# Shaping a nanobody against a nuclear transport factor 2 family protein

The target, a nuclear transport factor 2 family protein from Thermoleophilia (possibly a single domain): MGAHLDHIRSYYEALNTGDADLVASHFTDDATHFYTRLGPHRGREIADNAKWGVEVADGQWWMEHGIESGDEAVIEWTMTWRDPKSGEKRLNRGTEWFRLDADGKITEIRAYHHGDPKNPQGDLIGFDHEDRGYTMMKDWKPPR

The starting nanobody: EVQLVESGGGLVQAGGSLRLSCVASGIIISKAIMAWYRQPPGNERDWVATIMGPSTVYADSVKGRFTVSRDNAKNTLYLQMNSLEPEDTATYYCWDFFSDIWGQGTLVTVSS

This is the structural model for those sequences.
């Protein structure tokens, strides 16, 4: 696993702690996180939003697979969370593209999410996630 | 079941102000990730602003003129629109990330 993927794995581990300072240490002050539908968030906002997601929804991110080349990396992620109103357990899948600077800090994140409200998990049809070793809902043990 | 109902649209002269409301049921606004979008006549929906936890972010075209806020007691999301321009003419929608539900929209017309 290359140095960029090691750093990104550390970033995902930091997200799961809910520690905004630890999350923020992984990216530059003006790093930008782009979303399919949420618009860009910059710098400390990225870390504060992650902390908030853990606090309100027990959010957890799993880095499934990644490839790096030059100053870029792409990963597949699984996210588990609870609906804040109903308490229902949810699972989503997606990809994030990263750019990193010469010091190895993240400068850009582009997040792509499945947007079908009738299939909110976004599992790939005909792809055996479990046999391929992806995180399944049963692997998530939320703190309650 | 999640429902979002926008209101507060209308006809306003350029330079004027308007406040839109999005009353939510079936979600808790203080724990929601929500956005405002707008659809100009004959065009696609454009992102306007997002409120996500402690942060609010805005499209470049509306920064400094539009402000998103919440009233948690009324479970309502607001969009305060100041210094309106004819290009702001659109149907405005609120949207909830977790449910992926849209409101039905409220029309804003800015006359020159």
């Amino acid at each position: 696993m290359g140095a960029h993927l090691d750093h990104i794995r550390s970033y995902y581990e930091a997200l799961n702690t809910g520690d905004a300072d630890l999350v923020a240490s992984h990216f530059t002050d003006d790093a930008t996180h782009f979303y399919t539908r949420l618009g860009p968030h910059r710098g400390r906002e990225i870390a504060d939003n992650a902390k908030w997601g853990v606090e309100v929804a027990d959010g957890q991110w799993w880095m499934e697979h990644g490839i790096e080349s030059g100053d870029e990396a792409v990963i597949e992620w699984t996210m588990t969370w609870r609906d804040p109103k109903s308490g229902e357990k949810r699972l989503n899948r997606g990809t994030e593209w990263f750019r990193l600077d010469a010091d190895g800090k993240i400068t850009e994140i582009r997040a792509y999410h499945h947007g079908d409200p009738k299939n909110p998990q976004g599992d790939l049809i005909g792809f055996d996630h479990e046999d391929r070793g992806y995180t399944m809902m049963k692997d998530w043990k939320p703190p309650r | 079941e999640v429902q979002l109902v926008e209101s507060g649209g209308g006809l306003v002269q350029a330079g004027g102000s308007l406040r839109l409301s999005c009353v939510a049921s079936g979600i808790i606004i203080s724990k929601a990730i929500m956005a405002w979008y707008r659809q100009p006549p004959g065009n696609e929906r454009d992102w306007v602003a997002t409120i996500m936890g402690p942060s609010t972010v805005y499209a470049d075209s509306v920064k400094g003129r539009f402000t998103v806020s919440r009233d948690n007691a009324k479970n309502t999301l607001y969009l305060q629109m100041n210094s309106l321009e004819p290009e702001d003419t659109a149907t405005y929608y609120c949207w909830d990330f977790f449910s992926d539900i849209w409101g039905q929209g409220t029309l804003v017309t800015v006359s020159s």

The site centres on a target loop, R37 to H41. Binder I33, W47, T50, W95 and F97 surround target L38, while binder Y37 and T50 hydrogen-bond to the loop's backbone. Among the binder's variable loops, CDR2 faces a helix carrying target E45, D48, N49 and W52, and CDR1 and CDR3 reach the stretch from target W81 to K85.

All structures and outcomes here come from computation, not experiment. Numbering is sequential along each chain. Each round mutates the template, meaning the best binder so far.

## CDR2 and the target helix

Round 1 changes M to Y at position 52, G to M at 53, P to I at 54 and V to W at 57. Originally, M52 contacts target N49, G53 grazes target W52, P54 meets target D48 and W52, and V57 touches target H41. The variant is predicted to bind far worse. It has no reliable pose, perhaps because the enlarged side chains overcrowd CDR2.

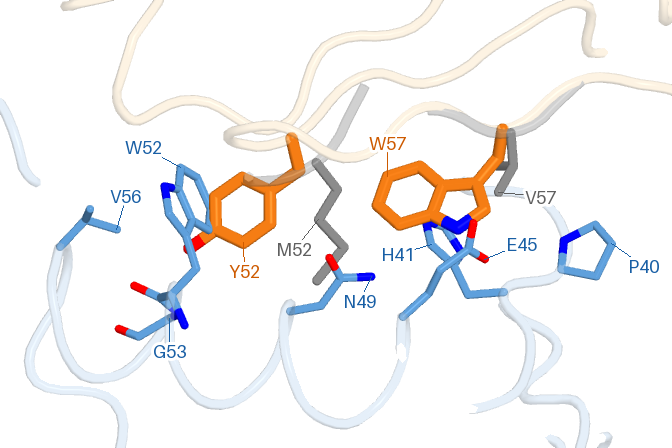
Mutations V57W and M52Y on the earlier pose near target H41 and N49, with old side chains gray, new ones orange and target residues blue. The close-ups each come from a single predicted structure, whose polar contacts are dashed; a bond that most other predictions lack is treated as absent in the text.

Round 2 changes S to N at position 55 and D to S at 100. S55 touches target E45 and hydrogen-bonds to target N49; D100 forms a salt bridge with target R37. The pair is predicted to be advantageous and becomes the template. N55 hydrogen-bonds to target D48 instead, and binder T50 gains target H41. These changes may outweigh the lost salt bridge.

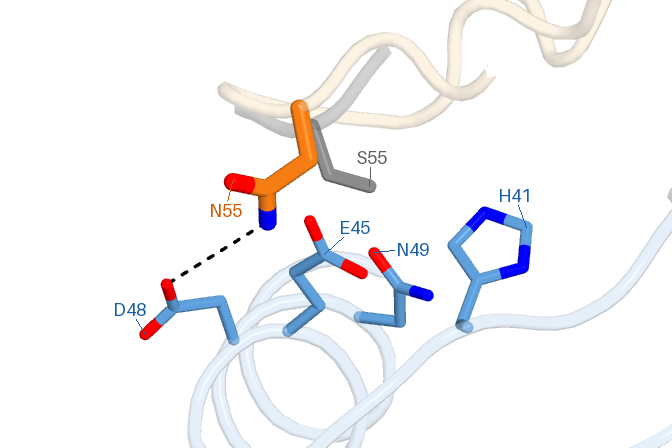
Mutation S55N among target H41, E45, D48 and N49.

Round 3 changes I to V at position 33, which touches target L38 and W52, and N to L at 55, beside target E45 and D48. This is expected to reduce affinity sharply. V33 keeps its partners, while L55 rests against target H41 and E45 without the hydrogen bond. Leucine may suit this acidic patch poorly.

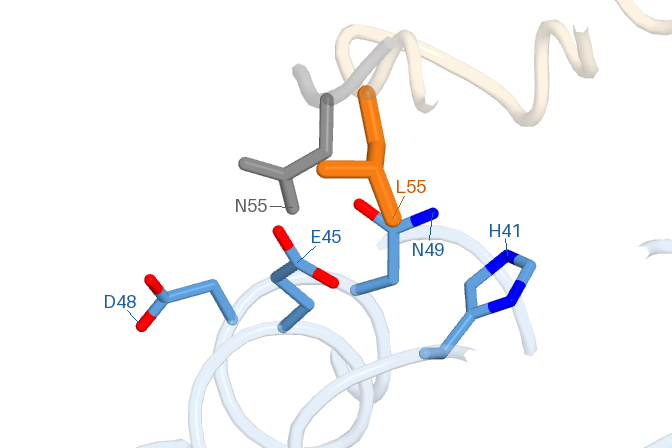
Mutation N55L near target H41, E45 and D48.

Round 4 changes M to W at position 52, against target N49, and N to K at 55, the hydrogen-bond partner of target D48. The result is expected to be a weaker binder. Yet the tryptophan reaches target Y35, L38, H41, N49 and W52, and K55 forms a salt bridge with target D48. The contacts do not explain the decline.

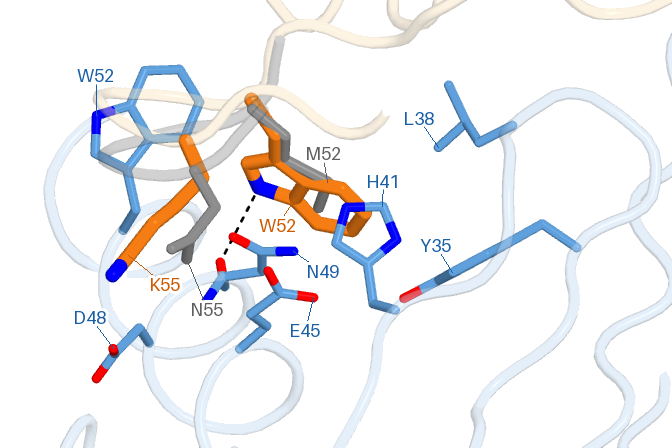
Mutations M52W and N55K with target Y35, D48, N49 and W52.

Round 5 again changes M to W at position 52, beside target N49, now with F to M at 98, which touches target A57, W81 and P84. The combination is predicted to bind better and is carried forward. Binder W52 spans target Y35, L38, H41, N49 and W52, and M98 lies against target M79 and W81. The broad ring probably fills a partly aromatic hollow. The contrast with round 4 could reflect keeping N55, adding M98, or both.

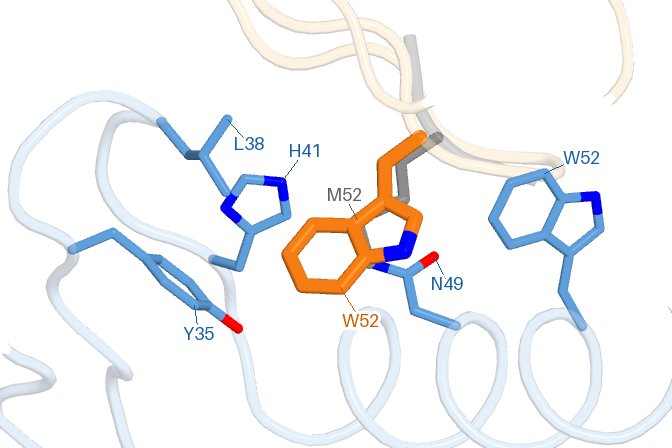
Mutation M52W among target Y35, L38, H41, N49 and W52.

## Around target L38 and W52

Round 6 changes T to I at position 50 and F to Y at 97. T50 hydrogen-bonds to the backbone of target L38; F97 touches target L38 and H113. The pair is predicted to be very damaging, and no dependable pose emerges. Isoleucine lacks threonine's bonding hydroxyl, while tyrosine adds a hydroxyl that may be costly to bury.

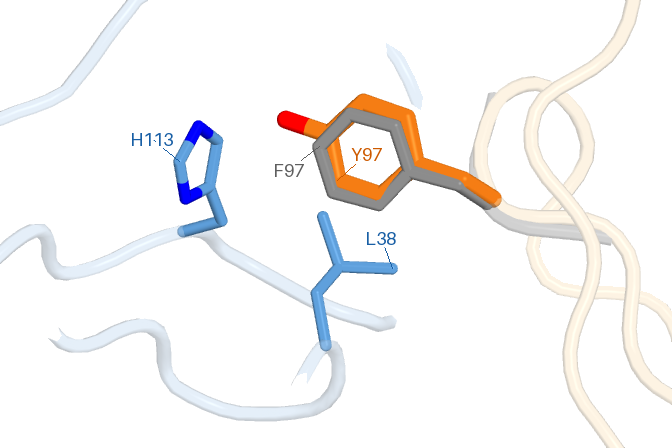
Mutation F97Y on the earlier pose, beside target L38 and H113.

Round 7 changes I to F at position 27, which grazes target K85, and P to E at 54, which rests on target W52. The variant is predicted to bind much worse. Its pose shifts, with F27 against target K85 and E54 lacking a steady partner. Losing proline's rigidity or adding negative charge near an acidic helix could be responsible.

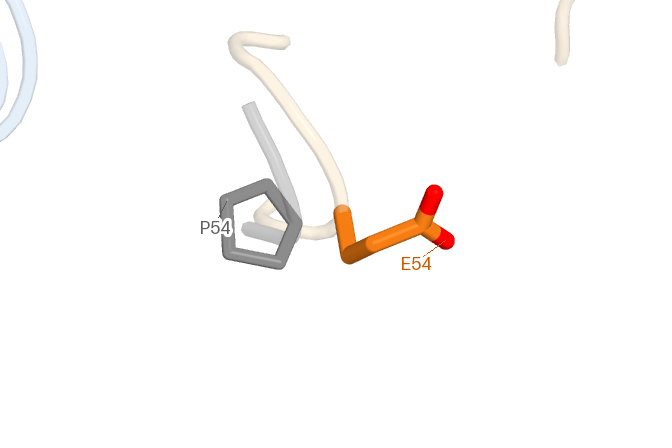
Mutation P54E, with the old binder laid onto the new pose and no target residue close enough to draw.

Round 8 changes I to V at position 33 and W to Y at 52. Both original residues touch target L38 and W52. The mutations are predicted to destabilize the complex greatly. The pose is uncertain, but shrinking both side chains plausibly leaves the core underfilled.

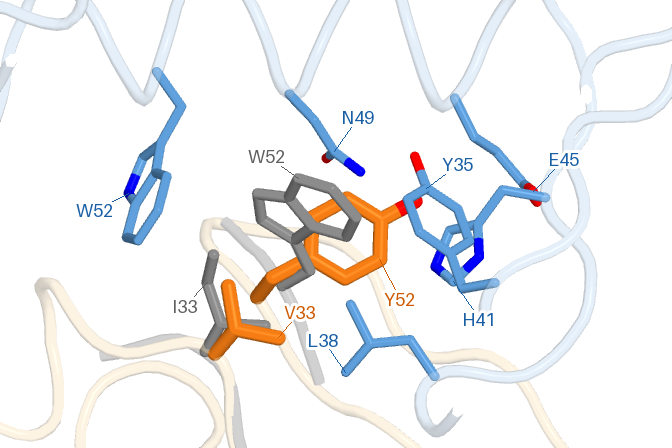
Mutations W52Y and I33V on the earlier pose, near target Y35, L38 and W52.

## CDR1 and the flanks of the site

Round 9 changes S to L at position 99 and I to F at 101. S99 skims target P117, and I101 sits against it. This is expected to reduce affinity. L99 only brushes target W81, D83 and R90, and F101 has no lasting contact. The added bulk seems to pull CDR3 off target P117 and M79.

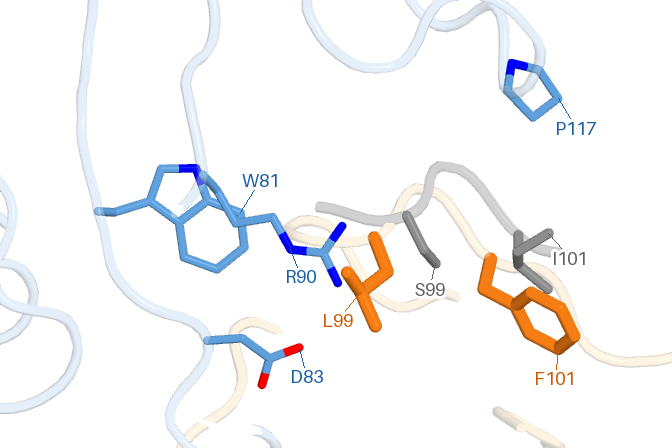
Mutations S99L and I101F with target W81, D83, R90 and P117.

Round 10 changes K to L at position 31, against target V56 and P84, and G to N at 53, at the edge of target W52. The variant is predicted to bind worse. L31 keeps its partners, but binder W52 loses target H41 and binder P54 loses target W52. A side chain at 53 may distort CDR2.

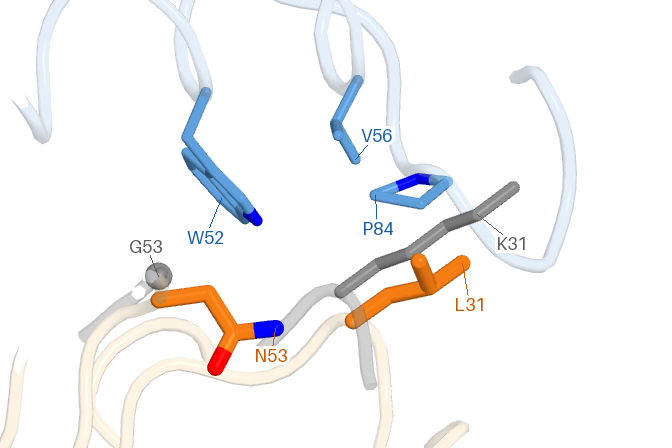
Mutations K31L and G53N near target W52, V56 and P84.

Round 11 changes S to F at position 30 and A to P at 35, which lightly touch target W52 and R37, respectively. The result is expected to be a far weaker binder and cannot be placed reliably. Proline, lacking a backbone amide hydrogen, may disrupt the strand supporting binder I33 and Y37.

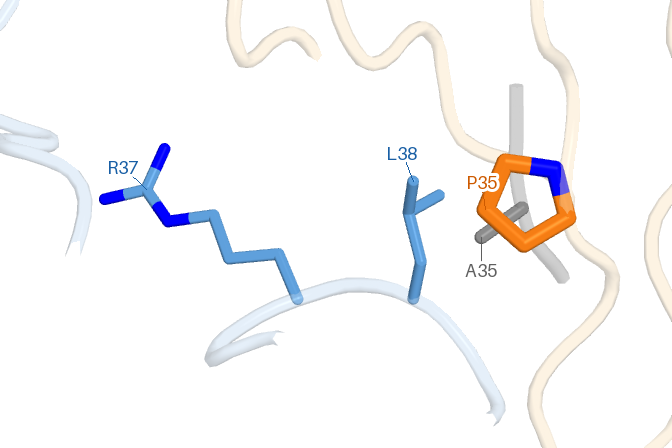
Mutation A35P beside target R37 and L38.

Round 12 changes A to K at position 32, which grazes target W52, and M to G at 98, which contacts target M79 and W81. These mutations are predicted to be highly damaging, leaving the pose unresolved. Lysine may not fit, and glycine may loosen CDR3.

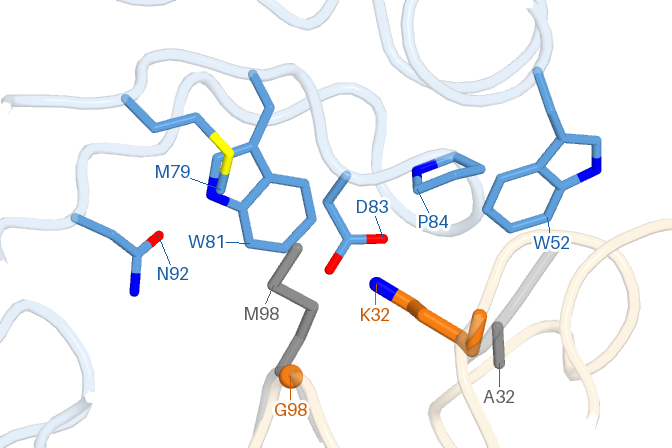
Mutations M98G and A32K on the earlier pose, near target W52, M79 and W81.

Round 13 changes I to D at position 27 and G to V at 53, in marginal contact with target K85 and W52, respectively. This is expected to reduce affinity greatly. D27 finds no steady partner, and V53 still only grazes the target. Binder W52 and P54 lose the same contacts as in round 10, again suggesting that the turn needs glycine.

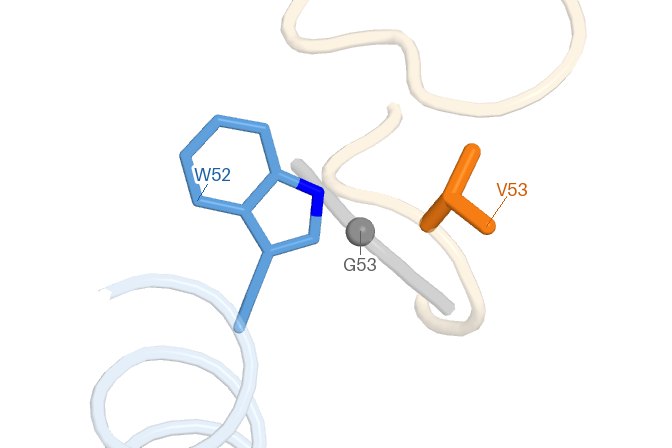
Mutation G53V beside target W52.

## CDR3 and its neighbouring loops

Round 14 changes I to T at position 28, K to T at 31, V to A at 57 and M to F at 98. I28 touches target K85, K31 target V56 and P84, V57 target H41, and M98 target M79 and W81. The variant is predicted to bind far worse. T28 gains a hydrogen bond to target D83 and F98 reaches target N92, but binder positions 50 and 57 both lose target H41. Uncovering that histidine may outweigh the gains.

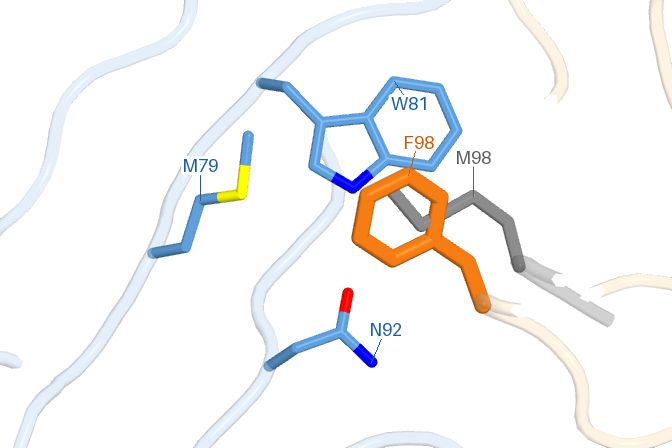
Mutation M98F with target M79, W81 and N92.

Round 15 changes P to G at position 54, against target W52, and S to D at 100, against target G115 and P117. The pair is predicted to be tolerated, with little net change, so the template stays. D100 restores the salt bridge to target R37, perhaps offsetting the packing lost at 54.

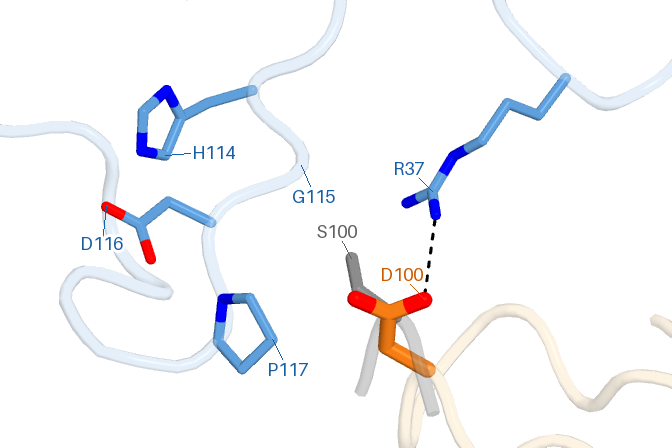
Mutation S100D near target R37, G115 and P117.

Round 16 changes I to L at position 28, P to I at 54, N to V at 55 and F to V at 97. I28 meets target K85, P54 target W52, N55 target E45 and N49, and F97 target L38 and H113. The set is predicted to destabilize the complex severely. No trustworthy pose results, though losing both a hydrogen bond and an aromatic ring is a plausible cause.

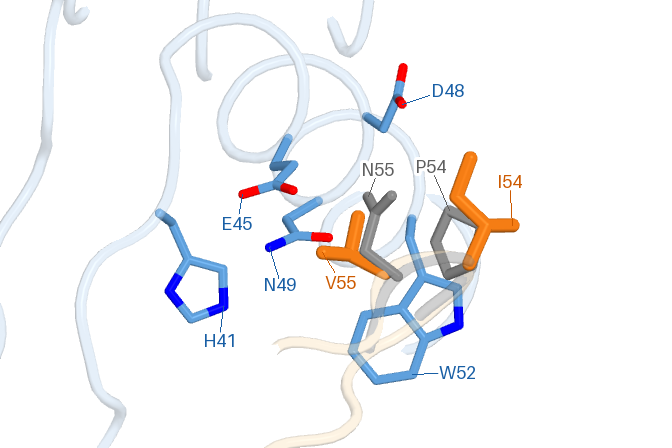
Mutations N55V and P54I on the earlier pose, near target E45, N49 and W52.

Round 17 changes A to S at position 32, T to I at 56, M to S at 98 and S to D at 100. A32 grazes target W52, T56 has no steady partner, M98 touches target M79 and W81, and S100 meets target G115 and P117. The set is expected to enhance affinity and becomes the template. S98 keeps target W81, while D100 keeps its neighbours and bridges to target R37. Binder W95 regains target L38, although I101 loses target P117. S32 and I56 add no contacts. The salt bridge may help, but it brought no net gain in round 15, so it cannot take sole credit.

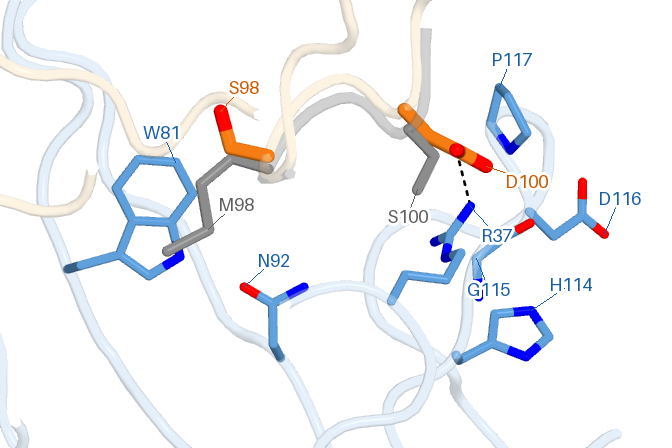
Mutations S100D and M98S with target R37, W81, G115 and P117.

## The whole interface

The best design, from round 17: EVQLVESGGGLVQAGGSLRLSCVASGIIISKSIMAWYRQPPGNERDWVATIWGPNIVYADSVKGRFTVSRDNAKNTLYLQMNSLEPEDTATYYCWDFSSDIWGQGTLVTVSS

It carries A32S, M52W, S55N, T56I and F98S, with position 100 back at its original aspartate, and is predicted to bind far better than the start.

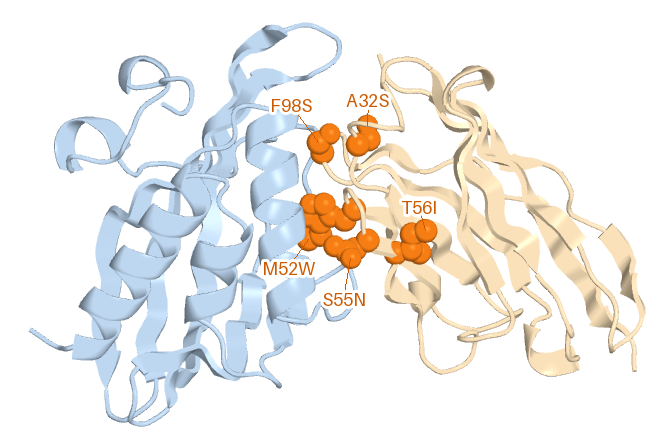
The final complex, with the target pale blue, the binder pale orange and side chains that differ from the start as orange spheres.

The predictions favor enclosing target L38 with binder I33, W47, W52, W95 and F97, while the hydroxyls of binder Y37 and T50 hold the target loop's backbone. In CDR2 they favor tryptophan at 52, glycine at 53, a neutral hydrogen-bonding residue at 55 and valine at 57 against target H41. At the edges, binder I28 and K31 cover target K85 and P84, position 98 can be as small as serine, and aspartate at 100 complements target R37.

The predictions disfavor a crowded CDR2, hydrophobic residues at 55, smaller ones at 33, proline at 35 and extra bulk at 99 and 101. Because the mutations always come in groups, each of these preferences remains an inference.